The target was a GNAT superfamily N-acetyltransferase from Silvimonas, possibly a single domain of the protein. Its binding site spanned a helical stretch rich in charged side chains, neighboring strands with both aromatic and polar residues, and the surrounding loops.

Target sequence: MSAQAAFVCLPVSPADLEDLCEIRVQAMQPSLARLGRFDDARARQRFRDQFQPAFTWLISVNDTRAGFYCLIRQDKAFYLQNLYLLPAMSGQGLGSAVLQSILAQADSAGLPVHLEVLIESDAARFYERHGFAKLREDGVDLYYQRAAAVLQP

Starting nanobody (VHH): QVQLQESGGGLVQAGGSLRLSCAASERDDSIKYMGWFRQGPGKEREFAAAIRLLFGVTYYADSVKGRFTISRDNDKNTVYLQMNSLKPDDTAVYYCAALRAGGDSDIVDPSDYNYWGQGTQVTVSS

Here is the predicted structure of the unmutated complex.
């Protein structure tokens, strides 16, 4: 598929915080604005407060920052906290290729993947195409699980 | 209405350990996070740790990272804070708090939390 061989995932450090924060705000701004709750300073502060560089990976295409994700492994599941692409990188298959790489890691470990998306975001359809099923919603977020791979006898 | 009750506070020597518990009076699936805040003498209440109840994801303030561990038992509606390598600066009233699902909530901002316990005193002697 497109973009499969063109990206690398690089570790980040605390020094990358502000660059990643900017990527997230740009990726999320349309969805937050539709909900009537966009507050740029507050969105940036929430990211800073929840930033976990040890679990965060920069997505790079041709030495250009394209996005990032945060994948946290717990004892019984992976939690995909953030997967954001800059708008210019969307619609080119990169998101699917990155997600497939994440799911391959989860399959190797035999673990499910959990995530949350904004209720009115287009991201819900994206994850559903990759085998995620809705567990519940809370008026703001949809909660999704991609079940662990079924072991063959 | 969910009520939160802390226990496990006390006096401990520096380098020691304590385990705090916070029991919720009933299950409330609208609660997204439970966490611990602390208020030292003459200081404002500050974030220590939180756990995302559904998925078990944990978050820590830099000042406690590596020494404190938050965990949960969803069947008992209880969260725990294991505090190791305690320092005199950890002396505070520790408050359990719960944050309901909602828009732009920030897990480190005490004003975003909906339910609070009465607090339990932790005193670390030098």

Residues are numbered sequentially along each chain, not by an antibody scheme. All structures and binding effects here were computed, and only experiments could confirm them.

The starting design, initially the best design so far, met the target with all three CDR loops. CDR1 reached the target's E116, R136 and D141, CDR2 lay against its Y79 and Y143, and CDR3 followed the helix bearing R42, R46 and D49.

The first candidate, D29E in CDR1, was predicted to bind about as tightly as the starting design. Both residues hydrogen-bonded to the target's R136 through their backbone, a contact that a longer side chain would not be expected to improve.

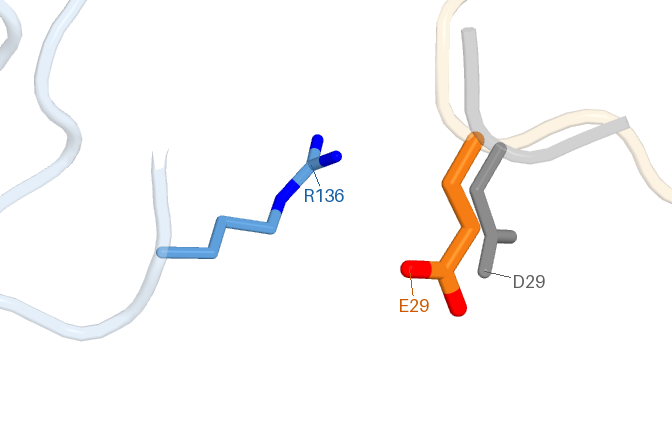
D29E beside the target's R136, with the old side chain gray, the new one orange and target residues blue. The close-ups each come from a single predicted structure, whose polar contacts are dashed; a bond that most other predictions lack is treated as absent in the text.

D106S in CDR3 was compared next, and the predicted advantage went to the starting design. The aspartate had packed against the target's R46 and D49, despite sharing the latter's charge. The serine variant could not be placed reliably on the target, so its contacts offered no explanation.

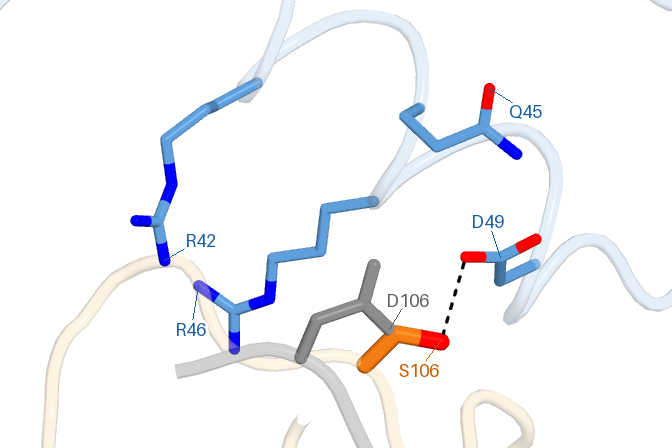
D106S with the target's R42, Q45, R46 and D49.

As for S105A in CDR3, the binder was predicted to bind about as well as before. Serine and alanine both only grazed the target's R42 and R46, suggesting that the hydroxyl contributed little.

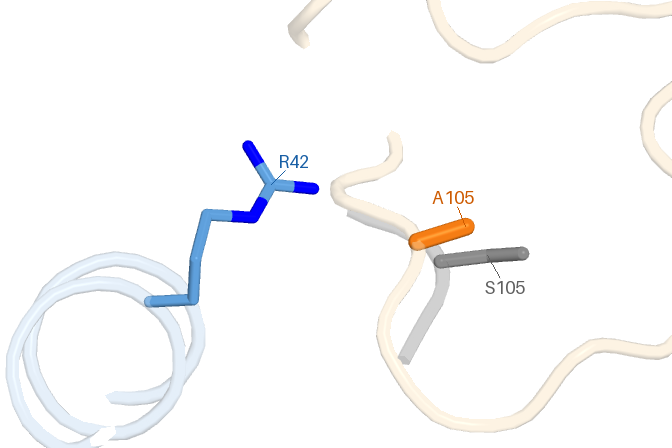
S105A near the target's R42.

With G103L/V108I, both in CDR3, the modelled hold on the target was essentially unchanged. The glycine had scarcely reached the target's R37 and V140, whereas leucine packed against its hydrophobic L32, L35 and L118. Position 108 stayed against the target's D49, but the binder's D104 lost its salt bridge to R42, which may have offset the new packing.

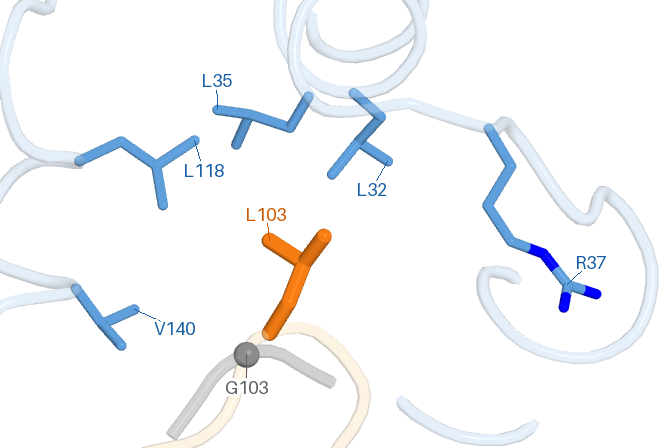
G103L among the target's L32, L35, R37, L118 and V140.

Taken alone, D109N in CDR3 was predicted to bind as tightly as the starting design. The neutral amide gave up a salt bridge to the target's R42 and kept only a marginal contact, so that charge pair appeared dispensable.

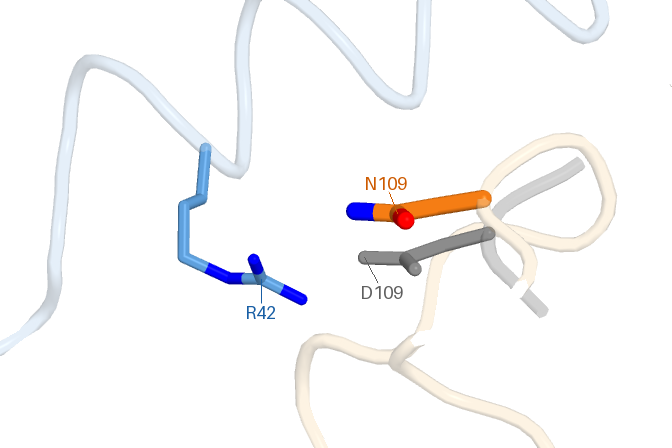
D109N near the target's R42.

G56Y/V57P in CDR2 against the starting design was a predicted tie. Position 56 went from brushing the target's Q74 to forming a backbone hydrogen bond with it, while proline packed on the target's Y79 as valine had. The binder's F55 also reached the target's L135, but these additions brought no net gain.

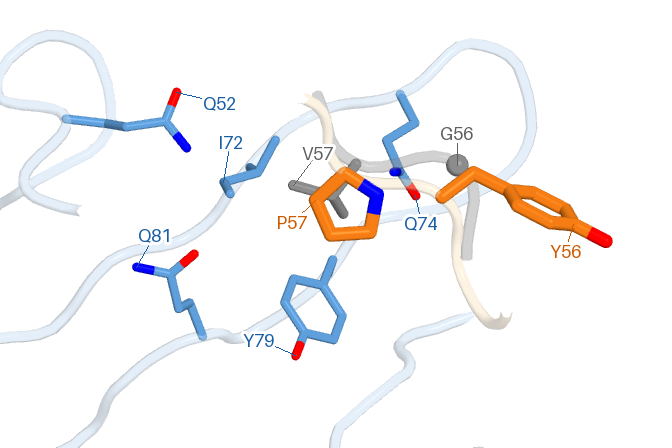
G56Y/V57P with the target's Q52, I72, Q74, Y79 and Q81.

As for D109Y, the binder ended up binding better in the prediction. Tyrosine replaced the salt bridge with packing against the target's R42, and the binder's Y33 gained a hydrogen bond to the target's Q50, although binder D104 lost its packing and salt bridge with R42. Since asparagine had merely tied, the benefit probably came from the ring, a good partner for arginine, more than from removing the charge. D109Y was carried forward.

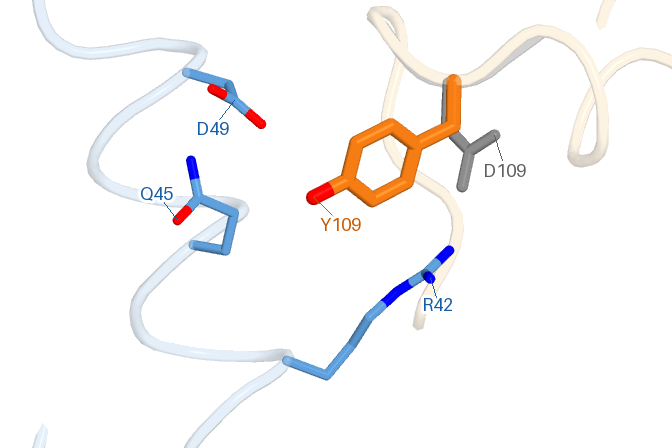
D109Y with the target's R42, Q45 and D49.

With G103Y/V108A, the computed hold tightened again. In the best design so far, G103 had made a backbone hydrogen bond to the target's R46. Tyrosine instead packed against the target's L32, R37 and L118 and hydrogen-bonded to the R37 backbone, while A108 kept the contact with D49. Filling this largely hydrophobic patch plausibly helped, but leucine had reached it without a gain in a different pairing and background, and neither mutation was tested alone. Both were kept.

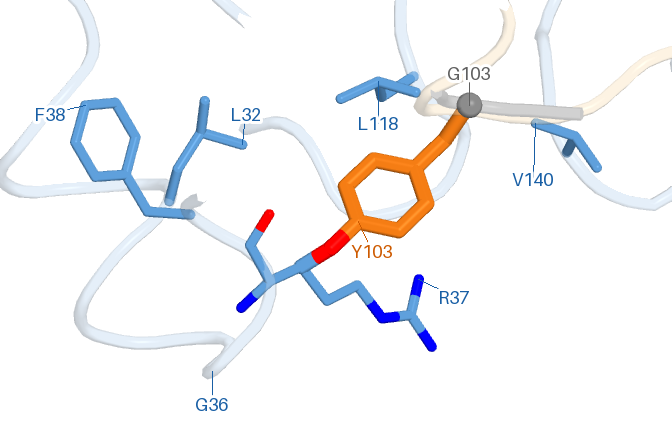
G103Y among the target's L32, G36, R37, F38, L118 and V140.

On its own, R52Y in CDR2 was expected to bind as tightly as the best design so far. Arginine had formed a salt bridge with the target's E116 and packed on its Y143. Tyrosine touched both, hydrogen-bonded to E116 and added packing on Y79, apparently an even trade.

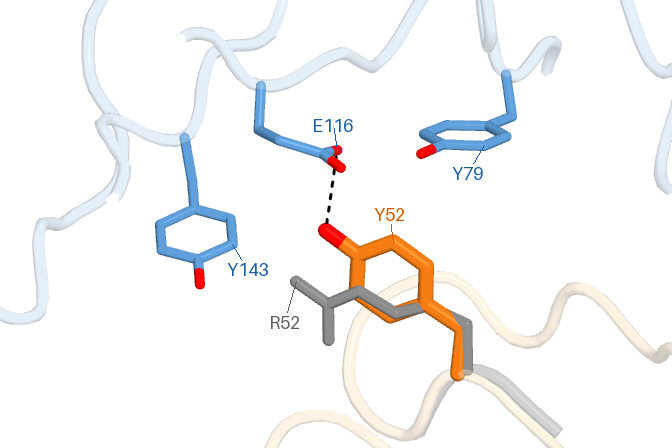
R52Y with the target's Y79, E116 and Y143.

For Y59H/I107H, in CDR2 and CDR3, the predicted advantage lay with the best design so far. Y59 had packed on the target's Q50 and Q52 and hydrogen-bonded to Q81, whereas the shorter histidine hardly reached Q52 and Q81. H107 kept isoleucine's contact with the target's Q50 and added D49, but the binder's Y33, T58 and D104 each lost a hydrogen bond. A disrupted polar network was a likely cause, though neither mutation could be singled out.

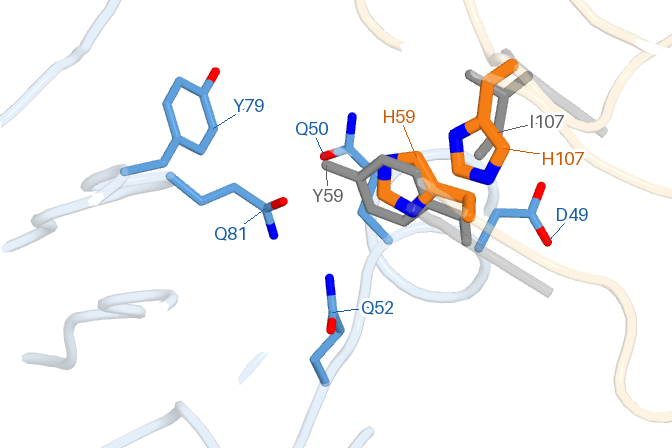
Y59H/I107H with the target's D49, Q50, Q52, Y79 and Q81.

As for Y103F, predicted binding stayed about the same. Phenylalanine lost the contacts with the target's R37, including the hydrogen bond, but packed on its L32, L35, F38 and L118. The hydroxyl therefore seemed optional, and tyrosine remained.

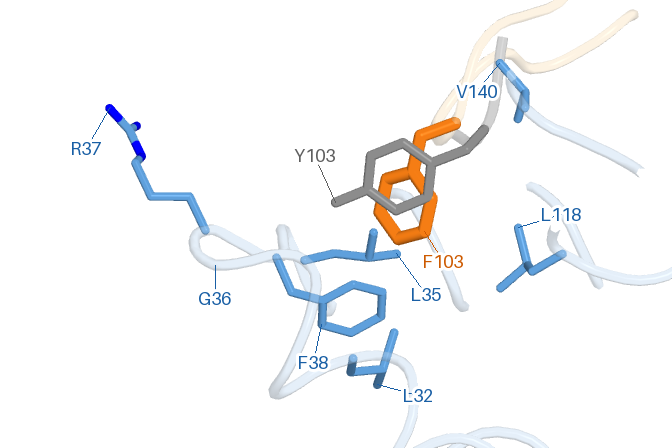
Y103F among the target's L32, L35, G36, R37, F38, L118 and V140.

With K32Q in CDR1, the modelled hold loosened sharply. Lysine had formed salt bridges with the target's E116 and D141, while glutamine made hydrogen bonds to its D138, D141 and Y143. Neutral hydrogen bonds were apparently a poor substitute for a positive charge in this acidic cluster.

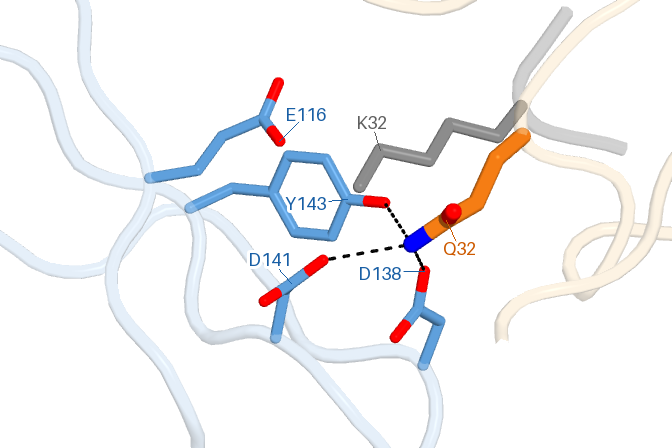
K32Q with the target's E116, D138, D141 and Y143.

Taken alone, R52L was predicted to bind more tightly than the best design so far. Leucine gave up arginine's contacts with the target's E116 and Y143 and packed on Y79. Elsewhere, binder F55 traded the target's E116 for L135, and binder Y103 gained contacts with R46 and V140. Tyrosine had also reached Y79 yet only tied, so a compact nonpolar side chain may have fitted better, perhaps leaving E116 to the binder's K32. R52L was carried forward.

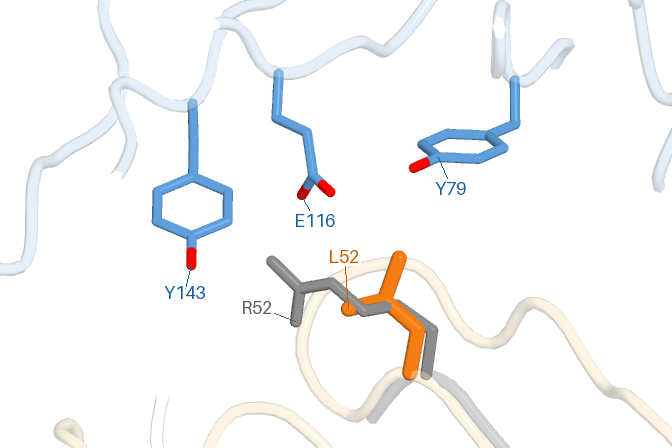
R52L with the target's Y79, E116 and Y143.

F55M in CDR2 against the best design so far gave a large predicted advantage to the latter. Phenylalanine had packed on the target's Y79, H114, L135 and Y143. Methionine kept the first two and a backbone hydrogen bond to Q74 but lost L135 and Y143, suggesting that a flexible chain could not cover this surface as a flat ring did.

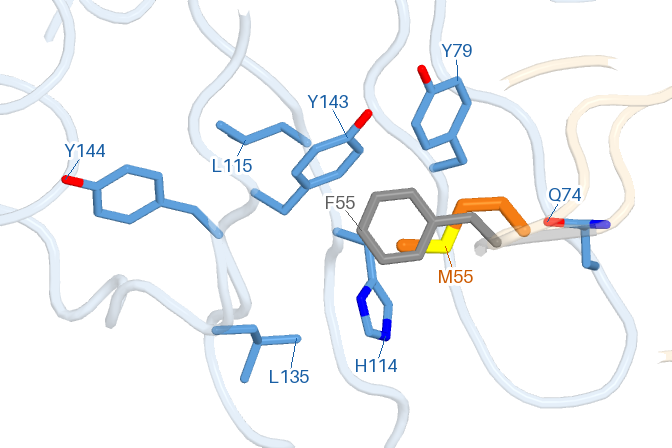
F55M with the target's Q74, Y79, H114, L115, L135, Y143 and Y144.

As for D104G in CDR3, the binder was computed to bind about as well as before. Glycine retained the backbone hydrogen bond to the target's R42 and added one to R46, while neighboring binder Y103 lost several contacts and gained another. By this stage, position 104 seemed to act mainly through its backbone.

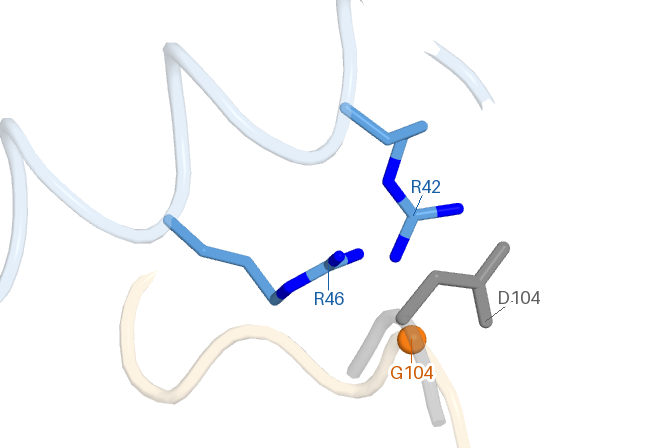
D104G with the target's R42 and R46.

With S105T, the predicted hold was likewise unchanged. Like serine and alanine, threonine only skimmed the target's R42 and R46, consistent with a position at the edge of the interface.

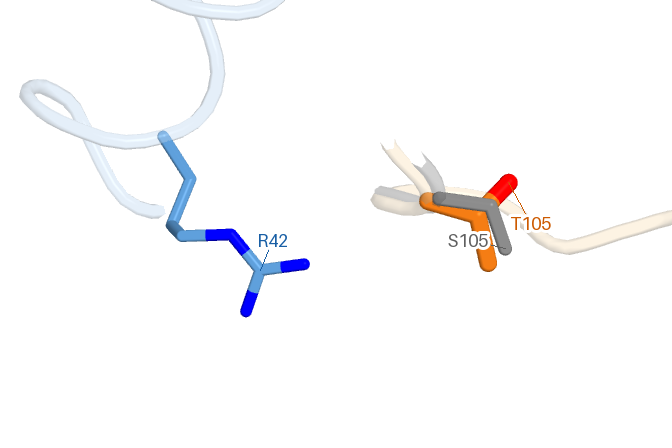
S105T near the target's R42.

The best design overall carried R52L/G103Y/V108A/D109Y. It was predicted to bind far better than the starting nanobody, with a confidently modelled interface.

Final sequence: QVQLQESGGGLVQAGGSLRLSCAASERDDSIKYMGWFRQGPGKEREFAAAILLLFGVTYYADSVKGRFTISRDNDKNTVYLQMNSLKPDDTAVYYCAALRAGYDSDIAYPSDYNYWGQGTQVTVSS

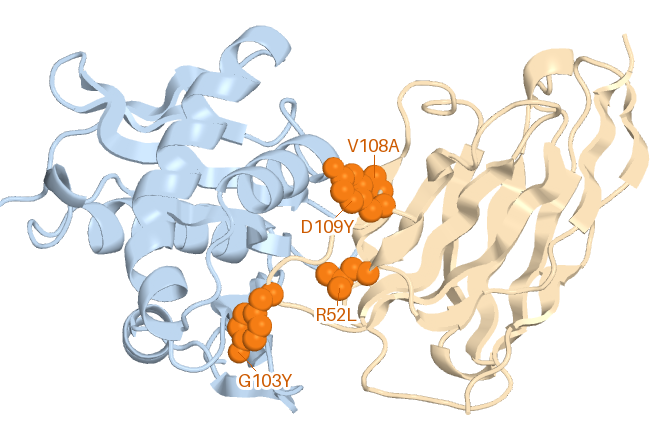
The final complex, with the target pale blue, the binder pale orange and side chains that differ from the start shown as orange spheres.

Against this target, the predictions favored keeping two binder anchors: a positive charge at position 32, paired with the target's E116 and D141, and an aromatic ring at 55, spread over its Y79, H114, L135 and Y143. They also favored a compact hydrophobic side chain at binder position 52 against the target's Y79, and tyrosine at 109 along its R42 and Q45. Tyrosine or phenylalanine at binder position 103 suited the patch around the target's L118, with that evidence coming from designs that also had alanine at 108.

The mutations to avoid were K32Q and F55M above all, followed by D106S and the Y59H/I107H pair. Binder positions 29, 104 and 105 tolerated the replacements tried but offered no predicted gain. Salt bridges had to be judged individually, since the computed binding improved when those at binder positions 52 and 109 gave way to suitable packing, yet fell steeply without those at 32.